# Side-chain replacements in a minibinder against an archaeal PUA-like domain

The target is the rRNA small subunit methyltransferase F RNA-binding PUA-like domain-containing protein of Candidatus Korarchaeum cryptofilum.

Target sequence, possibly one domain of the protein: MKEFLEWVKDWFGSEISGVELFPSGKDKIRACSPEAKVEISNVFLRGVYVAKRAPYGFIISIEGSFIIGRSAKRHLVDLSESDFRRWMRGDYIELKLPEKGVYIVRYGEVFAGSGYYDGRVLRNLIPKVRTLEREG

Starting minibinder, 90 residues: DDIKLLKEVLKLLKSGEASKITPKMVEEVAEIAERARKEMKEADEDDSEFFRKIAEISGLATELLVWIFLGPALYPGGPEVWEKILRELQ

Folding the sequences together gives this model.
Amino acid sequence: MKEFLEWVKDWFGSEISGVELFPSGKDKIRACSPEAKVEISNVFLRGVYVAKRAPYGFIISIEGSFIIGRSAKRHLVDLSESDFRRWMRGDYIELKLPEKGVYIVRYGEVFAGSGYYDGRVLRNLIPKVRTLEREG
Amino acid sequence: DDIKLLKEVLKLLKSGEASKITPKMVEEVAEIAERARKEMKEADEDDSEFFRKIAEISGLATELLVWIFLGPALYPGGPEVWEKILRELQ
Repeated sequence: MKEFLEWVKDWFGSEISGVELFPSGKDKIRACSPEAKVEISNVFLRGVYVAKRAPYGFIISIEGSFIIGRSAKRHLVDLSESDFRRWMRGDYIELKLPEKGVYIVRYGEVFAGSGYYDGRVLRNLIPKVRTLEREG
Repeated sequence: DDIKLLKEVLKLLKSGEASKITPKMVEEVAEIAERARKEMKEADEDDSEFFRKIAEISGLATELLVWIFLGPALYPGGPEVWEKILRELQ
């Protein structure tokens, strides 16, 4: 967990506090809070999926983008409505960003996961089952 | 109505009364998020105001679920932003 928190601070300029982060399986990171007041199902037993390790850093989940993104000072990309519609369908976005790497996607006050910028396109890292082109 | 429920949940989280949020209310917030996603998919490309409003509903519903599960440590500035947005959605 130390590696992930340092990466979030260094890469996004964001500090996460007040939650417990723990590994889940080989490459996933989840968050929990023992002070959560509502239980719906076994969600509290498994935690909230935040991130997955990748060769270029970490893939940030939709939920993780809300946790990290509101305090992010760097590597947050604001999309236009037309690009955001494409993004939510699972498509990549062509744009110019200052650096290669992982960006959290924002549309107004809404966060929508993360992408990897290769220098020409922002590759969509949202799982297909979470996009508008799959079942809800 | 969906906005009324979102306002109620947000108020309970902001006031430290998260224990009053019932499992049924959480299910309803999740259903709002899912319906909003469907409406975003089906929104007319010419209706930007509608798309923005439904995207904001989807985002708020999703963030409320995160705050419910992870607690108040994730609040910095968020409730005030969403209170403003919810007033504009009425």

All structures and binding effects described here are computed, and none has been measured.

## K41T and L70Y

The first parent, or best design so far, is the starting binder. Its Lys41, in helix 2, rests against target Leu132. Its Leu70, in helix 3, contacts target Ala31, Cys32 and Val48 and hydrogen-bonds through its backbone to Ser33.

The replacements are predicted to weaken binding, so the parent stays. The binder shifts, bringing Thr41 to target Met88 and Arg89, and Tyr70 to target Val19, Ala31 and Ile67. The ring may be too bulky for the original fit.

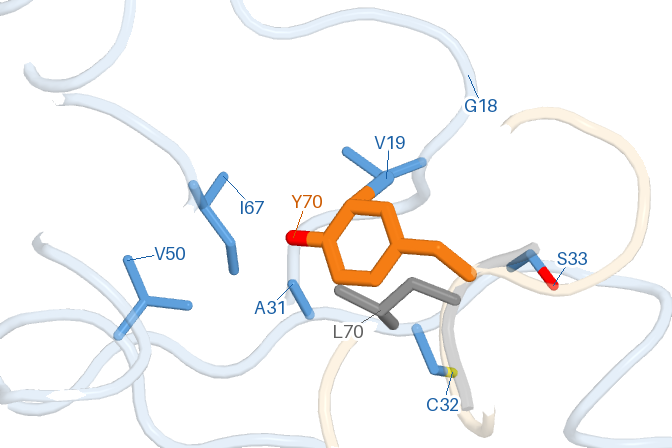
L70Y near target Val19, Ala31 and Ile67, with the old side chain gray, the new one orange and target residues blue. Throughout, dashed lines are the polar contacts of just the one model drawn; the text counts only contacts that most of the models share.

## K41S and A73L

Binder Lys41, against target Leu132, now becomes serine, while loop residue Ala73, against target Gly18, becomes leucine.

Predicted binding is much weaker, and the variant is dropped. It cannot be placed reliably on the target, so no contacts explain the loss.

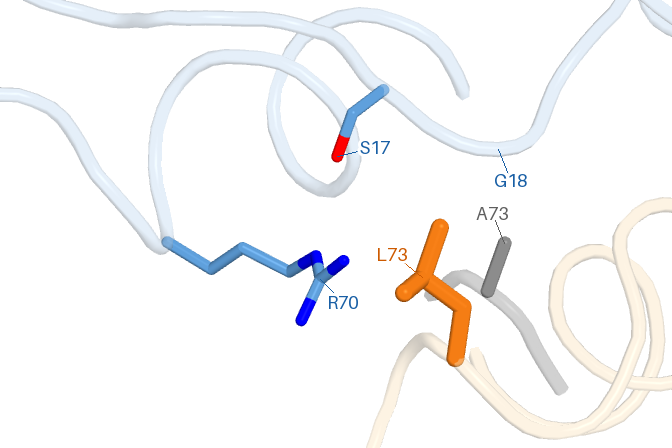
A73L with target Ser17, Gly18 and Arg70.

## E63A and L74G

In binder helix 3, Glu63 lies against target Phe66 and forms a salt bridge with Arg70. Leu74, in the following loop, contacts target Val19 and Ile67.

Trimming both is predicted to strengthen binding, and this variant becomes the parent. Ala63 keeps the Phe66 contact, while Gly74 only grazes Ile67. In binder helix 2, Val26 meets target Leu132, Glu27 pairs with target Arg134 and Ala30 meets target Thr131, although Met40 and Lys41 lose their earlier contacts with target Phe84 and Leu132, respectively. Smaller side chains may let the binder settle differently, but neither replacement can be credited alone.

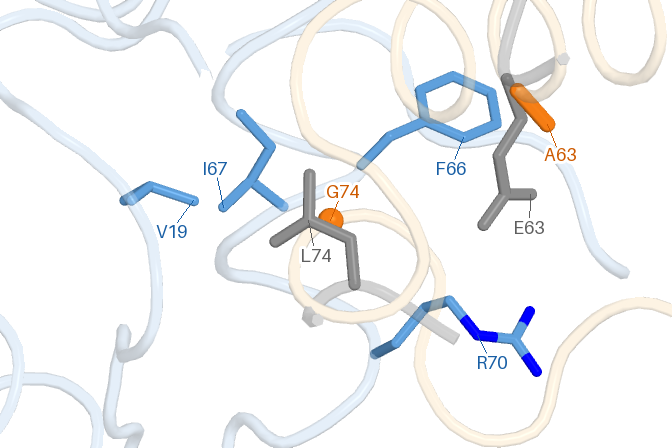
L74G and E63A with target Val19, Phe66, Ile67 and Arg70.

## I68Q and P76V

Ile68, in binder helix 3, has no consistent target partner. The backbone of loop residue Pro76 hydrogen-bonds to target Arg70.

This pair is predicted to weaken binding greatly and is not kept. No dependable bound arrangement emerges. Proline may hold the loop in shape, while isoleucine may support the binder's fold.

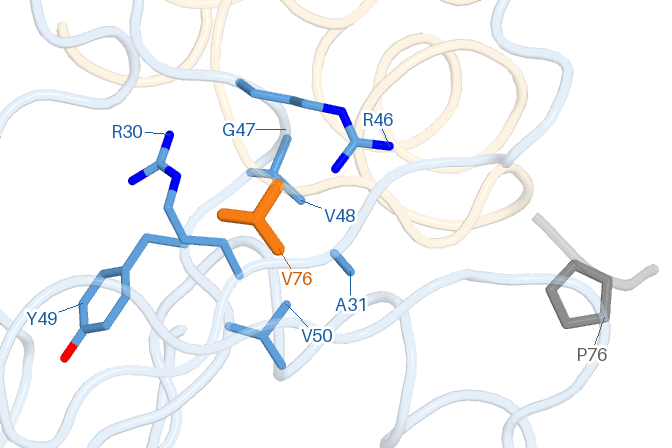
P76V laid onto the parent's pose, with target Arg30, Ala31, Val48 and Tyr49.

## I68V and L70F

Binder Ile68, without a steady contact, shortens to valine. Leu70, now among target Val19, Ala31, Cys32 and Ile67, becomes phenylalanine.

Binding is predicted to weaken, and the parent stands. Phe70 keeps those partners and adds target Val48, and Val68 reaches target Val38, but the contacts recently gained by binder Val26, Glu27 and Ala30 disappear. As with tyrosine, a ring at position 70 may fit locally at a cost elsewhere.

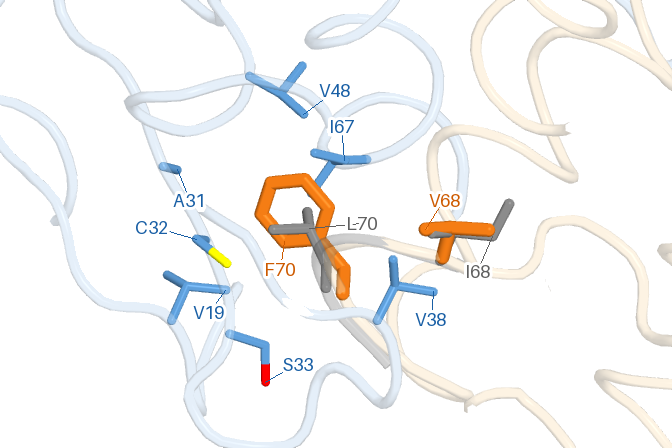
L70F and I68V with target Val19, Ala31, Val38, Val48 and Ile67.

## I21E and V26I

Binder loop residue Ile21 makes no lasting target contact, whereas Val26, in helix 2, sits against target Leu132.

The variant is set aside because it is predicted to weaken binding. Glu21 finds no partner, and Ile26 only brushes target Ile40 and Leu45. Losing the Leu132 contact may matter, as may putting a charge at a formerly hydrophobic position.

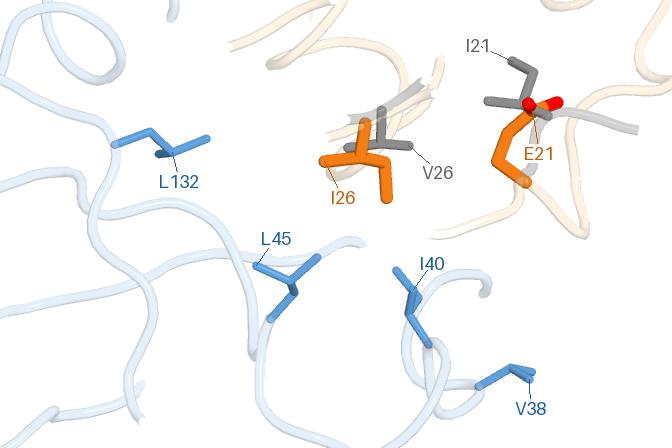
V26I and I21E with target Val38, Ile40, Leu45 and Leu132.

## S19R and A63S

Ser19, in a binder loop, lies at the edge of contact with target Lys37. Binder Ala63 rests on target Phe66.

Weaker binding is predicted, leaving the parent in place. Arg19 has no stable partner, Ser63 scarcely reaches Phe66, and binder Ala30 and Glu34 lose target Thr131. A hydroxyl probably suits the aromatic surface less well than alanine's methyl group.

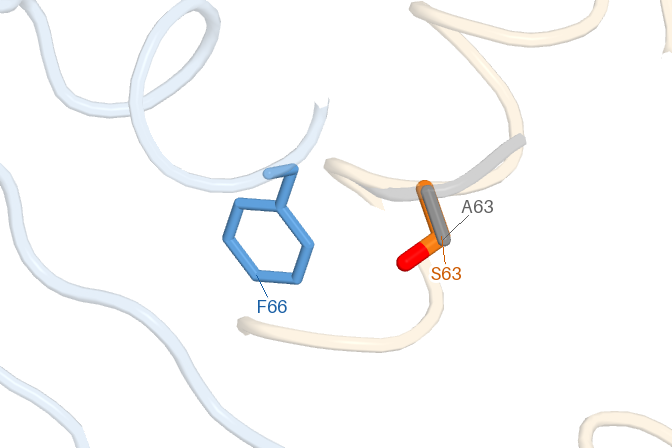
A63S beside target Phe66.

## R37K and I57A

From binder helix 2, Arg37 lies along target Ile62 and Met88 and hydrogen-bonds to Thr131. Ile57, in binder helix 3, has no persistent target contact.

Together the replacements are predicted to weaken binding sharply, and they are discarded. The variant's position on the target is uncertain. Lysine keeps the charge but may lack arginine's reach and hydrogen-bond geometry, and Ala57 may loosen the binder's own packing.

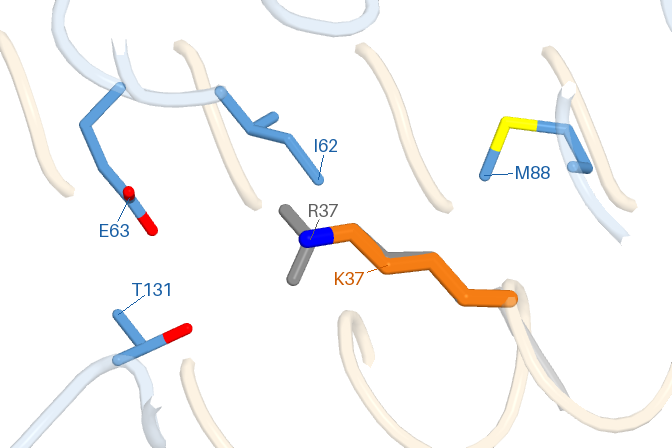
R37K laid onto the parent's pose, with target Ile62, Glu63, Met88 and Thr131.

## D47V and E56S

Binder loop residue Asp47 grazes target Arg85, and Glu56, in helix 3, grazes target Val110.

Removing both acids is predicted to weaken binding, so both remain in the parent. Val47 stays marginal and Ser56 has no steady partner. Binder Arg52 and Trp82 gain contacts with target Glu81 and Phe66, while Ala73 leaves target Gly18. These changes do not clearly explain the result.

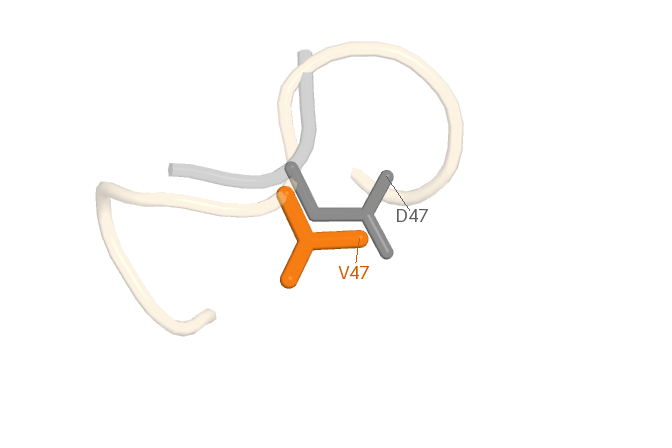
D47V, with no target residue near enough to be drawn.

## V66S and F69R

In binder helix 3, Val66 contacts target Glu63 and Ile67. Nearby Phe69 lies against target Gly47, Val48 and Leu132 and shares a backbone hydrogen bond with Ser33.

A large predicted weakening rules out this variant. Ser66 hardly meets Ile67, and Arg69 contacts target Ile40 and Val48 without the backbone bond. Binder Val26, Glu27 and Ala30 also lose contacts. Polar side chains appear ill suited to this largely hydrophobic patch.

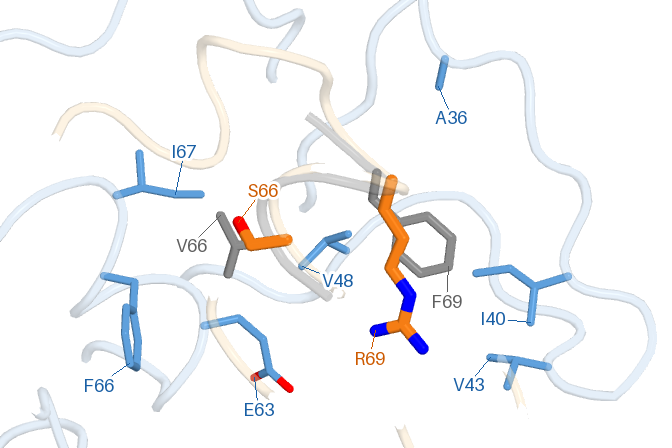
F69R and V66S with target Ile40, Val48, Glu63 and Ile67.

## E34D and F51R

Glu34, in binder helix 2, pairs with target Arg130 and hydrogen-bonds to the Thr131 backbone. Phe51, in binder helix 3, nestles among target Glu81, Phe84, Arg85 and Tyr107.

The variant is predicted to bind far more weakly and is rejected. It has no reliable placement. Aspartate may be too short for glutamate's partners, and Arg51 would trade aromatic packing for a positive charge beside target Arg85.

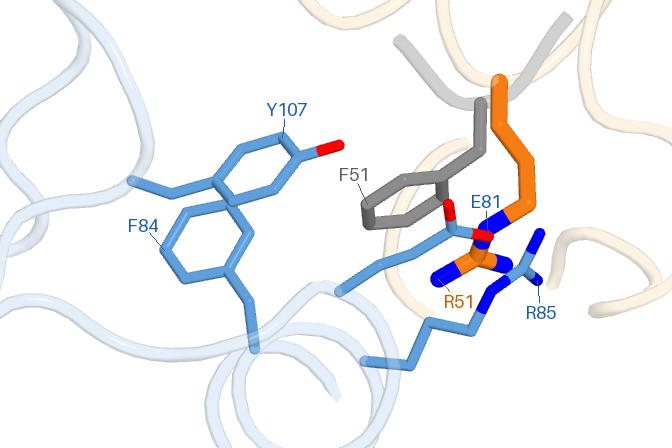
F51R laid onto the parent's pose, with target Glu81, Phe84, Arg85 and Tyr107.

## F51L and S58L

Leucine replaces both binder Phe51, in its site between target Glu81, Phe84, Arg85 and Tyr107, and Ser58, which skims target Val110 from the same helix.

Predicted binding weakens severely, and the parent is retained. Leu51 keeps only Arg85. Leu58 meets target Met88, which binder Arg37 loses. Hydrophobicity alone may not substitute for the ring, and Leu58 may displace Arg37.

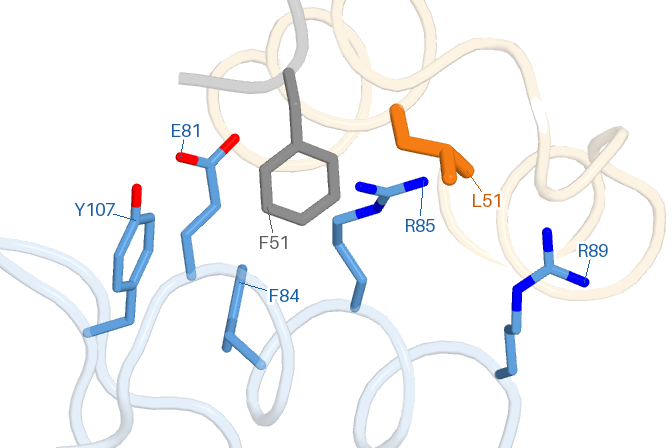
F51L with target Glu81, Phe84, Arg85, Arg89 and Tyr107.

## A43Y and V66S

The backbone of binder loop residue Ala43 hydrogen-bonds to target Arg85, while binder Val66 touches target Glu63 and Ile67.

These replacements are predicted to weaken binding greatly and go no further. Tyr43 leans on Arg85, whose hydrogen bonding moves from the backbone of binder residues 43 and 44 to that of Glu45. Binder Glu45 loses its salt bridge with target Arg89. Ser66 again makes only glancing contacts, suggesting that valine's nonpolar bulk matters, although the rearranged loop may contribute.

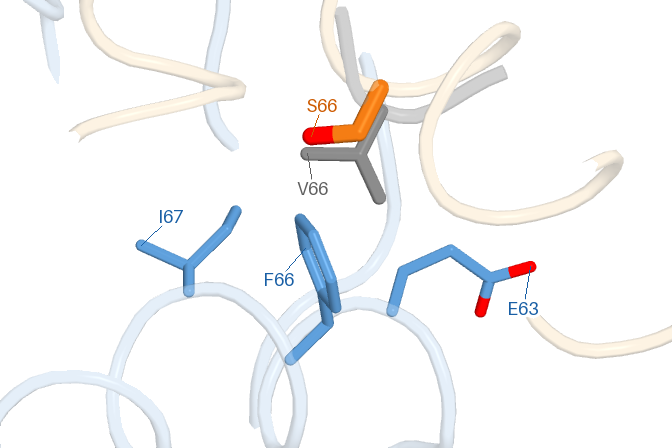
V66S with target Glu63, Phe66 and Ile67.

## V26R and E34P

Both positions lie in binder helix 2, where Val26 contacts target Leu132 and Glu34 engages target Arg130 and Thr131.

The prediction is weaker binding, so neither replacement is kept. Neither new residue holds a target contact, and binder Glu27 and Ala30 also lose partners. Proline may distort the helix, and arginine is probably a poor match for Leu132.

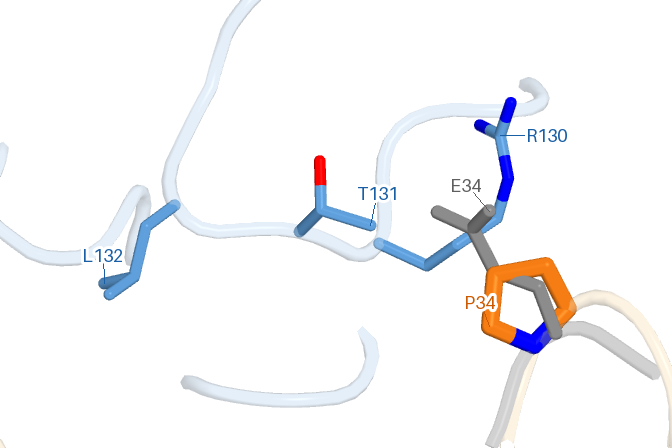
E34P with target Arg130, Thr131 and Leu132.

## K41Q and A55G

In this parent, Lys41 lies against target Met88 and Arg89. Ala55, in helix 3, touches target Tyr107.

Binding is predicted to weaken steeply, and the variant is dropped. Gln41 forms hydrogen bonds with the same partners, but both Gly55 and binder Phe51 lose Tyr107. Binder Glu27 and Ala43 also lose polar contacts. Glycine removes a packing methyl group and favors helices less, which may outweigh the new bonds.

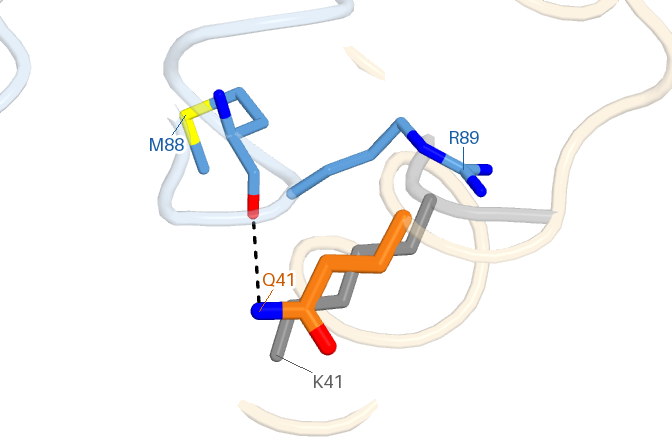
K41Q with target Met88 and Arg89.

## I68Q and G78D

Binder Ile68 lacks a regular target partner, and Gly78, in helix 4, just reaches target Arg70.

This combination is predicted to weaken binding and is not adopted. Gln68 brushes target Ala36 and Val38, Asp78 makes no lasting contact, and binder Val26, Glu27 and Ala30 lose partners. The same losses accompany I68V, hinting that Ile68 helps to position helix 2.

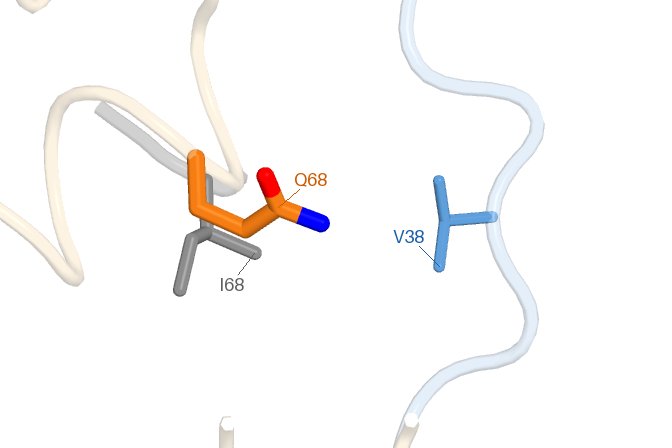
I68Q beside target Val38.

## L60A and A73K

Leu60, in binder helix 3, has no steady contact with the target. Loop residue Ala73 sits against target Gly18.

The pair is predicted to strengthen binding and is carried into a new parent. Ala60 remains without a partner and Lys73 only skims target Ser17 and Gly18, but Trp82, in binder helix 4, gains contacts with target Phe66 and Val110. The benefit may be indirect, with the smaller residue at position 60 letting the tryptophan settle against the target, though neither replacement is tested alone.

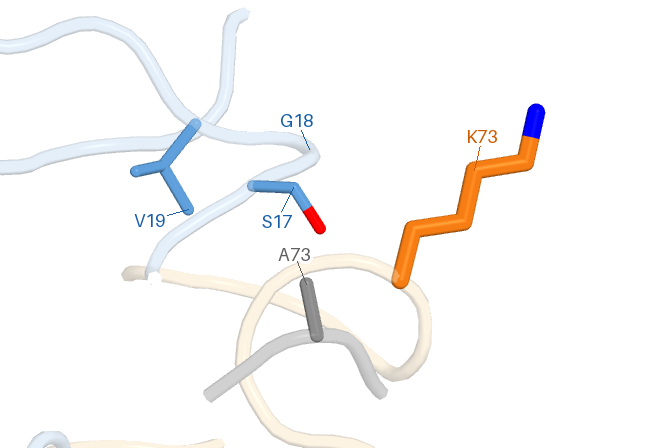
A73K with target Ser17, Gly18 and Val19.

## E27K and D47A

Glu27, in binder helix 2, forms a salt bridge with target Arg134. Loop residue Asp47 lightly touches target Arg85.

Predicted binding is essentially unchanged, and the parent stays. Lys27 grazes target Phe44 and Leu132, while the Ala47 backbone hydrogen-bonds to Arg85. Either the salt bridge contributes little or the new bond may offset its loss.

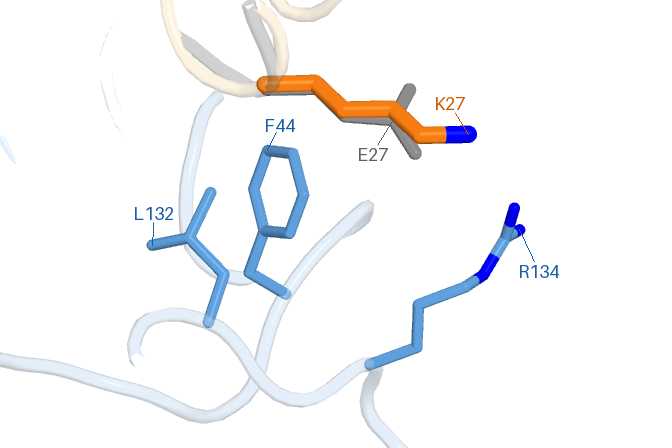
E27K with target Phe44, Leu132 and Arg134.

## E56K and I85V

Binder Glu56 is in marginal contact with target Val110, and Ile85, in helix 4, rests on target Glu109.

The replacements are predicted to leave binding about the same and are not carried forward. Neither new residue has a steady partner. Binder Arg52 gains a salt bridge with target Glu81, and Pro76 exchanges its hydrogen bond to target Arg70 for packing. The lost contacts seem minor or readily compensated.

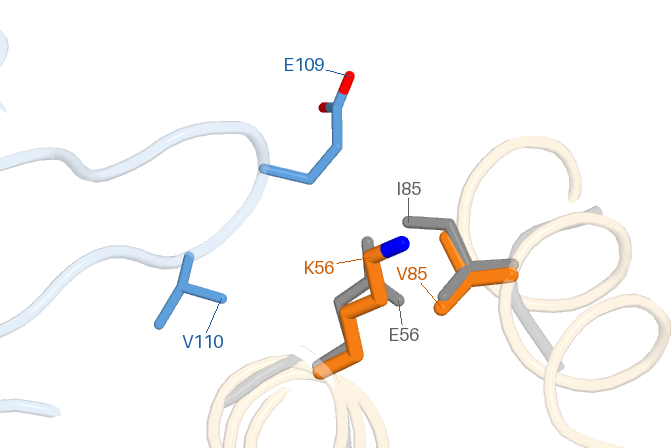
I85V and E56K with target Glu109 and Val110.

## The final design and what the predictions favor

The best design overall carries E63A, L74G, L60A and A73K. It is predicted to bind more strongly than the starting design, and its interface is modelled with confidence.

Final sequence: DDIKLLKEVLKLLKSGEASKITPKMVEEVAEIAERARKEMKEADEDDSEFFRKIAEISGAATALLVWIFLGPKGYPGGPEVWEKILRELQ

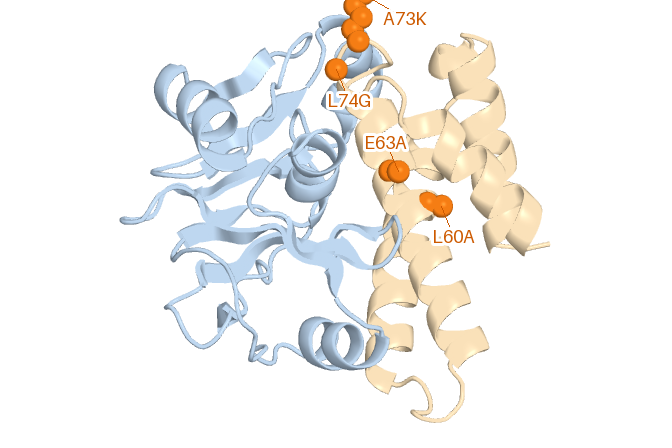
The whole final complex, with the target pale blue, the binder pale orange and side chains that differ from the start as orange spheres.

Because every variant carries two replacements, preferences at single positions are inferences. The predictions favor a hydrophobic face on binder helix 3. It offers aromatic Phe51 to target Phe84 and Tyr107, with small Ala55 alongside, Val66 to target Ile67, and Phe69 to target Ile40, Val48 and Leu132. Leucine is favored over a ring at binder position 70, against target Val19, Ala31 and Ile67.

On binder helix 2, the predictions favor compact nonpolar Val26 and Ala30 against target Leu132, and long Arg37 and Lys41 around target Met88. The following loop offers backbone hydrogen bonds to target Arg85 and an acid, Glu45, to target Arg89. Farther along, the backbone of binder Pro76 engages target Arg70, and Trp82 covers target Phe66, Glu109 and Val110.

Small residues at binder positions 60, 63 and 74 accompany the predicted gains, even at the cost of a salt bridge, while Glu27 and Ile85 appear replaceable. The predictions disfavor polar or charged residues at binder positions 51, 66 and 69, loss of the ring at 51, replacement of Ile68, and helix-destabilizing residues at 34 and 55. Added local contacts tend not to help when helix 2 loses its hold on the target.